Minibinder design against a peptidase C39-like domain from Pseudomonadota

The binder covered a surface of this peptidase C39-like domain-containing protein made of several strands and the loops beside them, where exposed aromatic and methionine side chains lay among charged ones. The binder was a helical minibinder of 85 residues.

Target sequence: MPAVHIDHHVTHITQQDMHYCWACAFAMMKGKRSWSEALDLARRVPTASRNAENGSLLRPELAARSLYLHARGASLVSPTGIAASLERGPVSIFGSYRLADRMFKHVMVLSLMQGETDSPSTLQIGVDDPWATGARWIGTWTDFCGPGKTLLRPAWVVSR

Starting binder: MSAFDEDDELNRRQSTAEFWVEVFEEYPDLDDHPTRQILRFLGRALRKKPDRRLLRRLEEAAKNQKNPDLVRMARRVVREGRAAL

A model of the two together, with the target as the first chain:
Amino acid sequence: MPAVHIDHHVTHITQQDMHYCWACAFAMMKGKRSWSEALDLARRVPTASRNAENGSLLRPELAARSLYLHARGASLVSPTGIAASLERGPVSIFGSYRLADRMFKHVMVLSLMQGETDSPSTLQIGVDDPWATGARWIGTWTDFCGPGKTLLRPAWVVSR
Amino acid sequence: MSAFDEDDELNRRQSTAEFWVEVFEEYPDLDDHPTRQILRFLGRALRKKPDRRLLRRLEEAAKNQKNPDLVRMARRVVREGRAAL
């Protein structure tokens, strides 16, 4: 599947609480448009999947299932694998993300992939980061994944 | 220690006020919105479990912020945390 032309339109939702990136990501995947709708979604998620003190997500697979989303554990991601997931809709990638010279547990939503999956340095992707206030980030797969990039270590891929 | 155990440690660290004070100290040029989120979390965490040492560190780090609204917000977090000691 070398050629891919996928562009799901999501409304960017900026998180207003640092522990709720997951709620914004899932809300964007389900076509929601606002922080308050992300909070509404979060209230429907089993409390057993969440940190009791701050509401952060401990069990992405349980939360995803409760929202009729599909979660798979992933220690690596590939253009081909993500393209297959993107066929069903926007995709959330949970993992360790770069924060300057540190890393933190976070989630971002991929919704665009255009180009050839066997050419990651030119494969265009579109990413909505709940921590950002702007439009979807557009870059290449190689700009996004790997050592010294944005996504350092994937853990879960969530699809529709 | 497995890679999974290292992920659990990061999750625990990331839930603490100390971790986010360190981020605030080290990255004064983060974008304003992420910085506001850090300060909102710190405000809640340090009112609930005040820590004199972390409040002093936060106060010093606030001096490195360029945006005066963020300086003001950090000072409010410190003042409210000290009131809870």

All structures and binding effects here were computed, and none has been checked by experiment.

At the start, binder helix 1 lay along the target's M103, F104 and K105. Helix 2 reached target M18, L99 and R102, and helix 3 covered the target loops bearing T14 to H19 and W131. Each variant was built on the baseline, meaning the best design up to that point. Changes always refer to binder residues.

Variant 1. The predicted binding outlook for P34->K was positive. In helix 3, proline had packed against target W131, and lysine did the same. Elsewhere, binder D7 gained packing on target K105, while binder H33 lost a hydrogen bond to the backbone of target Q15. Lysine's long aliphatic stem can lie against an indole ring, but the contacts did not clearly explain the gain. K34 entered the baseline.

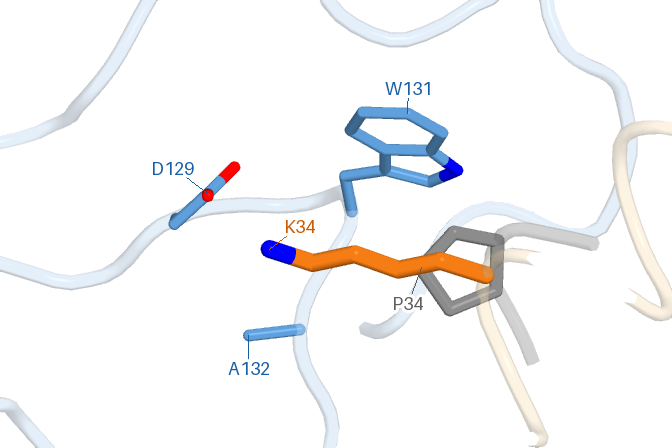
P34->K beside target D129, W131 and A132, with the old side chain in gray, the new one in orange and target residues in blue. These views use one predicted model apiece and draw its polar contacts as dashes; the text counts only contacts that most of the models share.

Variant 2. Next to the baseline, Q14->I/L30->V was predicted to bind worse. Q14, in helix 1, had packed on target F104 and K105 and hydrogen-bonded to the K105 backbone. Isoleucine, which has no polar group on its side chain, kept only the F104 packing. Loop residue L30 had grazed target L99 and W131, and the shorter valine made no lasting contact. Binder M1 also picked up contacts with target M18 and H19. The weakened hold on K105 was a plausible cause, though the changes were not separated, and both were dropped.

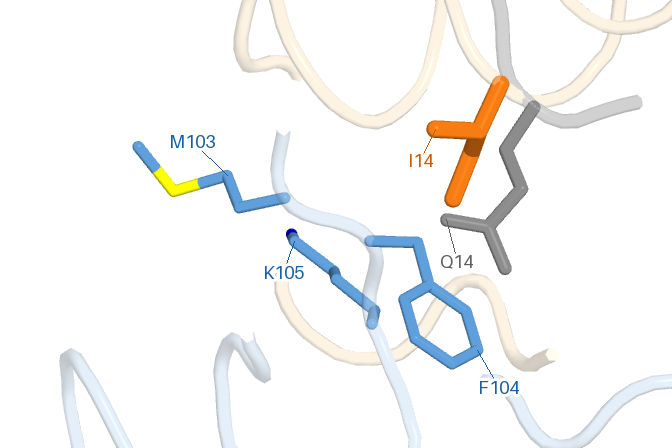
Q14->I with target M103, F104 and K105.

Variant 3. A3->V was evaluated for its effect on binding, and the prediction was neutral. Alanine, near the start of helix 1, had no stable contact, and valine only brushed target R153. Binder F41 gained packing on target M18. The added bulk apparently met too little surface to matter, and A3 stayed.

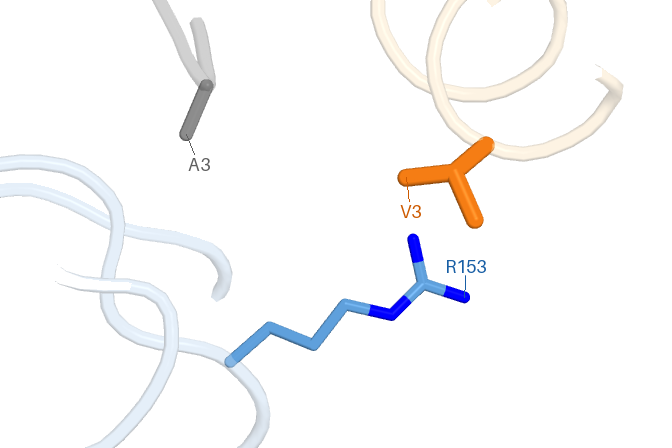
A3->V near target R153, with the old binder laid onto the new pose.

Variant 4. For D7->W, the computed change in binding was an increase. The helix 1 aspartate had packed on target K105 and formed a salt bridge with it. Tryptophan gave up the charge pair but spread over target P60, F94, G95, K105, A155 and W156, and hydrogen-bonded to the L58 backbone. Binder M1, A3 and F4 also gained contacts at target R153 and G73, while binder W20 lost its packing on target L99. An uncharged side chain reaching the strands around G95 and A155 seemed to suit this site better than a short acid. W7 was carried forward.

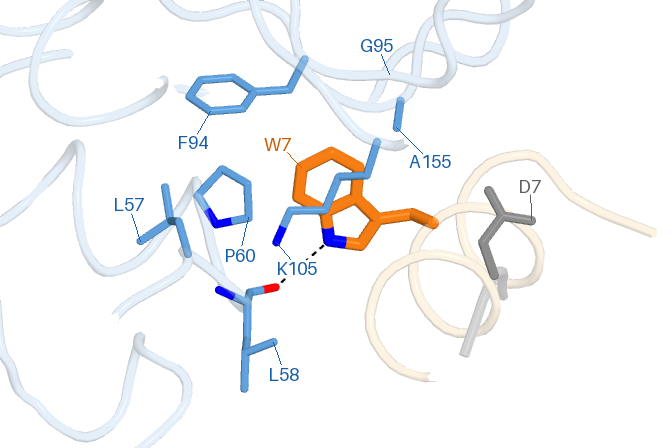
D7->W among target L58, P60, F94, G95, K105 and A155.

Variant 5. The outlook for E26->R/K34->Y was a large drop in predicted binding. E26, in helix 2, had formed a salt bridge with target R102 while sitting near the like-charged D101. Arginine reversed the arrangement, pairing with D101 and facing the positive R102. Tyrosine at 34 kept the packing on target W131 and added A132. Repulsion from R102 may have contributed, but neither change could be blamed individually. The baseline stood.

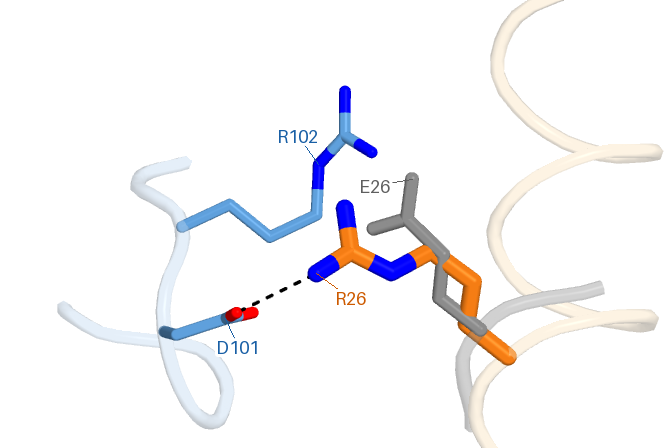
E26->R beside target D101 and R102.

Variant 6. Compared with the baseline, W20->I was expected to bind far worse. The helix 2 tryptophan had packed on target M18. With isoleucine, the binder could not be placed reliably on the target, so there were no new contacts to interpret. A small branched side chain probably could not replace the broad ring, either against M18 or in supporting the binder's own fold. W20 was retained.

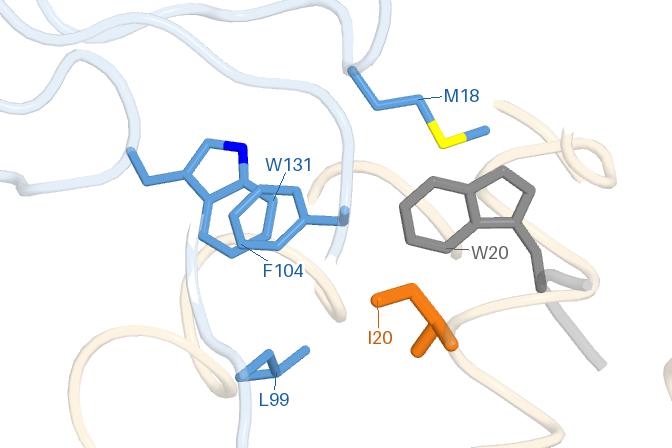
W20->I with target M18, L99, F104 and W131.

Variant 7. When Q14->L/K34->Q was evaluated, the prediction was strongly unfavorable. Leucine still packed on target F104 and K105 but lost the hydrogen bond to the K105 backbone, while its own backbone bonded to target H19. Glutamine at 34 packed on target W131 as lysine had. Contacts shifted elsewhere too, with binder E6 leaving target M103 and binder S15 losing a hydrogen bond to target N51. As in variant 2, a nonpolar residue at 14 accompanied a loss, again with a second change that could have contributed. Neither change was kept.

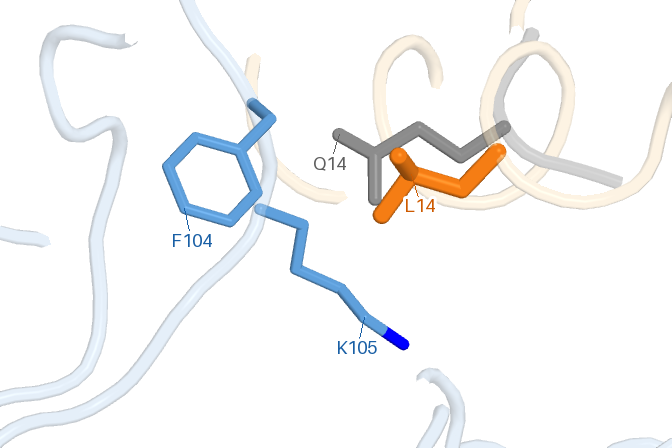
Q14->L against target F104 and K105.

Variant 8. M1->L left predicted binding essentially unchanged. The binder's first residue hydrogen-bonded to target R153 through its backbone both before and after, which probably made the side chain unimportant. M1 remained.

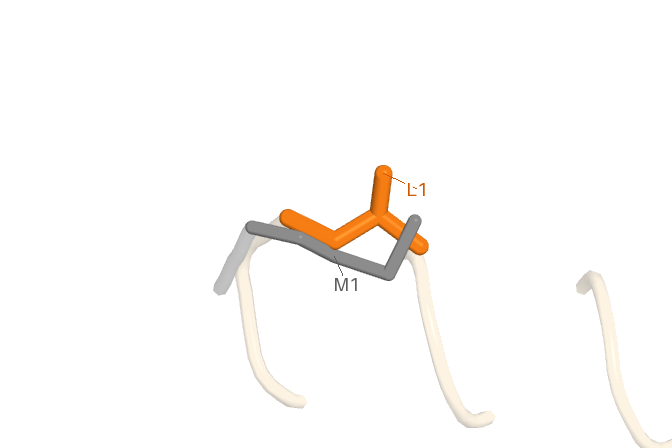
M1->L, with no target residue close enough to be drawn.

Variant 9. The computed binding outlook for R13->G/F19->L was strongly negative. Glycine removed a positive charge that had sat close to target R102, and made no steady contact itself. F19, in helix 2, had lightly touched target R102, M103 and F104, whereas leucine grazed only R102. Binder E6 lost its contacts with target S96 and M103, and binder A3 its packing on target R153. Glycine may have loosened helix 1 enough to outweigh any relief from repulsion, or the lost aromatic ring may have mattered. The pair was discarded.

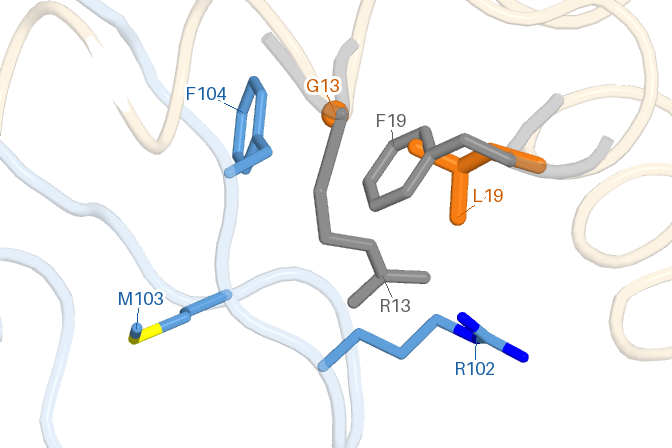
R13->G/F19->L near target R102, M103 and F104.

Variant 10. Next to the baseline, E26->Q was predicted to bind about equally well. The salt bridge with target R102 became a hydrogen bond, and the like-charge contact with target D101 disappeared. Those effects may have cancelled, suggesting that a polar partner for R102 was enough. E26 stayed.

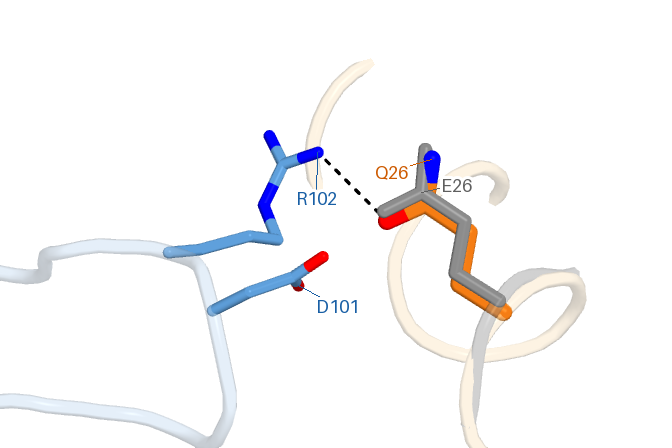
E26->Q beside target D101 and R102.

Variant 11. W7->Q/K48->R was assessed, and its predicted effect on binding was favorable. Glutamine gave up much of tryptophan's packing and its bond to target L58, but still lay on target G95 and A155 and formed hydrogen bonds to the G95 backbone and to S96. In helix 3, arginine kept the salt bridge that lysine had made with target E53. Binder Y27 gained a hydrogen bond to the target D101 backbone and binder I38 gained packing on target M18, while binder L10 and S15 lost contacts with target S96 and N51, respectively. An amide may have matched the strand's polar groups well, although the gain could not be assigned to either change alone. Both entered the baseline.

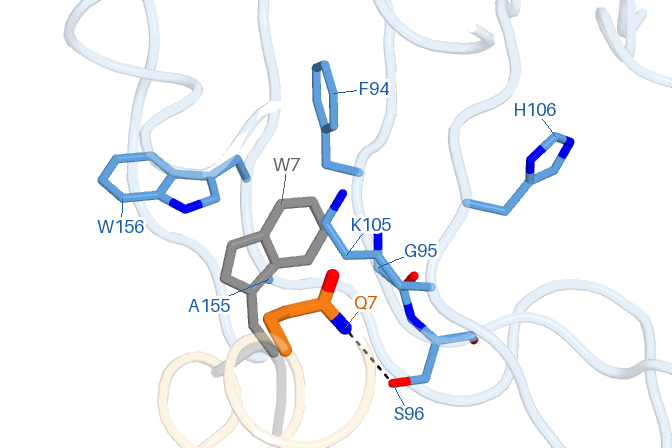
W7->Q among target F94, G95, S96, K105, A155 and W156.

Variant 12. For F4->I, the modeled change in binding was negligible. The helix 1 phenylalanine had packed on target G73, A155 and W156, and isoleucine reached only W156. Hydrophobic contact with that ring appeared sufficient, but F4 was left in place.

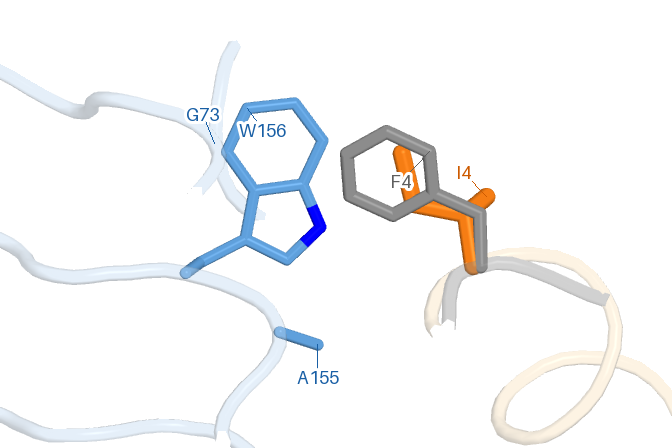
F4->I with target G73, A155 and W156.

Variant 13. The predicted outlook for F4->Y/I38->S was weaker binding. Tyrosine kept the packing on target A155 and W156 and lost G73. I38, in helix 3, had packed on target M18 and W131, while the small, polar serine scarcely reached M18. Binder W20 gained packing on W131, but binder N11 and Y27 lost contacts with target L58 and D101, respectively. Since variant 12 had tolerated losing G73, the missing hydrophobic bulk at 38 was the likelier cause, though it was not tested alone. Both changes were rejected.

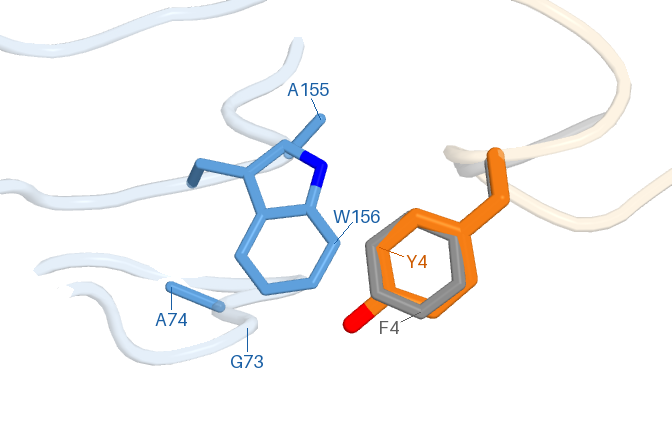
F4->Y near target G73, A74, A155 and W156.

Variant 14. Against the baseline, Q14->N was expected to bind worse. Asparagine, shorter by one methylene, preserved the packing on target F104 and the hydrogen bond to the K105 backbone, but no longer packed on K105. Binder I38 also lost its packing on target M18, while binder L10 and W20 gained contacts with target S96 and L99. With variants 2 and 7, this suggested that the site needed both glutamine's length and its amide. Q14 was retained.

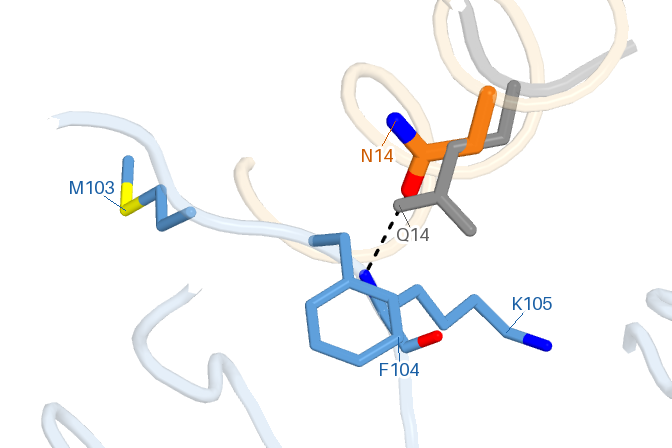
Q14->N with target M103, F104 and K105.

Variant 15. F4->L was evaluated, and the computed effect on binding was neutral. Like isoleucine, leucine kept the packing on target W156 and lost G73 and A155, again suggesting that an aromatic ring was optional here. F4 stayed.

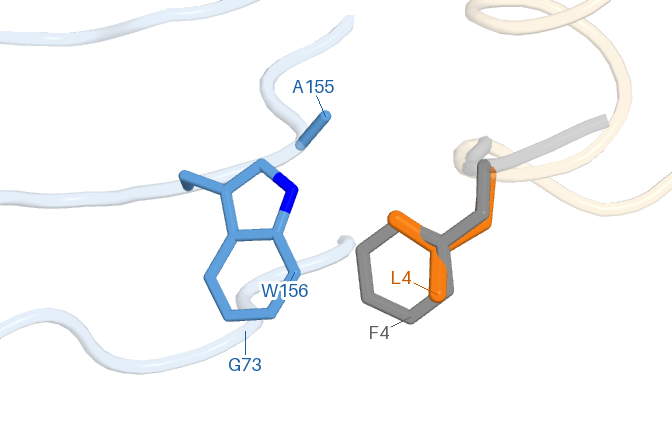
F4->L with target G73, A155 and W156.

Variant 16. M1->R produced no appreciable change in predicted binding. The backbone hydrogen bond to target R153 persisted despite the added positive charge, consistent with a side chain that played little part. The baseline was unchanged.

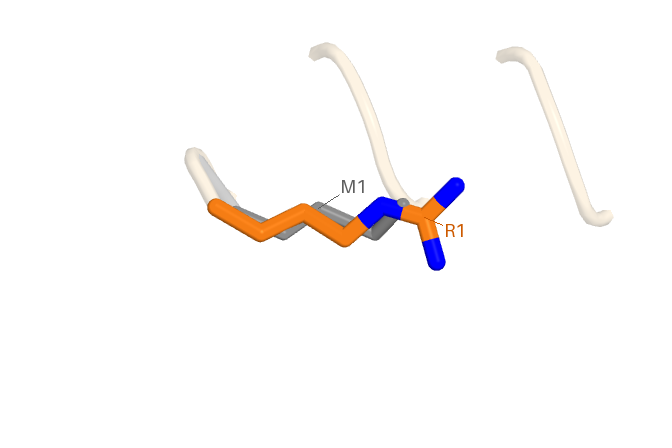
M1->R, with no target residue near enough to be shown.

The best design overall was variant 11, which differed from the start by D7->Q/P34->K/K48->R. It was predicted to bind far better than the starting design, and its interface was modeled with confidence.

Final binder: MSAFDEQDELNRRQSTAEFWVEVFEEYPDLDDHKTRQILRFLGRALRRKPDRRLLRRLEEAAKNQKNPDLVRMARRVVREGRAAL

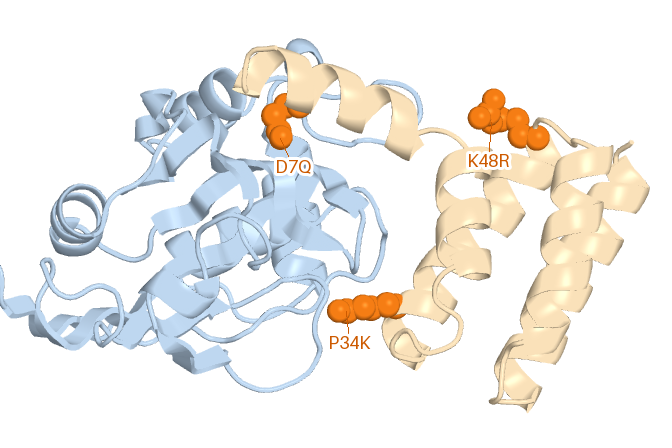
The whole final complex, with the target in pale blue, the binder in pale orange and the side chains that differ from the start as orange spheres.

On the target's strands, the predictions favored an uncharged residue at binder position 7 that reached G95 and A155, with glutamine in the best design also bonding to S96. They favored glutamine at 14, which both packed on target K105 and bonded to its backbone. Position 4 accepted phenylalanine, isoleucine or leucine against target W156, and positions 1 and 3 were indifferent to the changes tried.

Around target M18 and W131, the predictions favored tryptophan at binder position 20, lysine over proline at 34 and, less certainly, a bulky hydrophobic residue at 38. Glutamate or glutamine at 26 suited target R102, and a basic residue at 48 paired with target E53. The clearest changes to avoid were replacing W20 with isoleucine and shortening Q14. Nonpolar residues at 14, arginine at 26, serine at 38 and R13->G/F19->L also fared poorly in the predictions, but each of those results came from paired changes.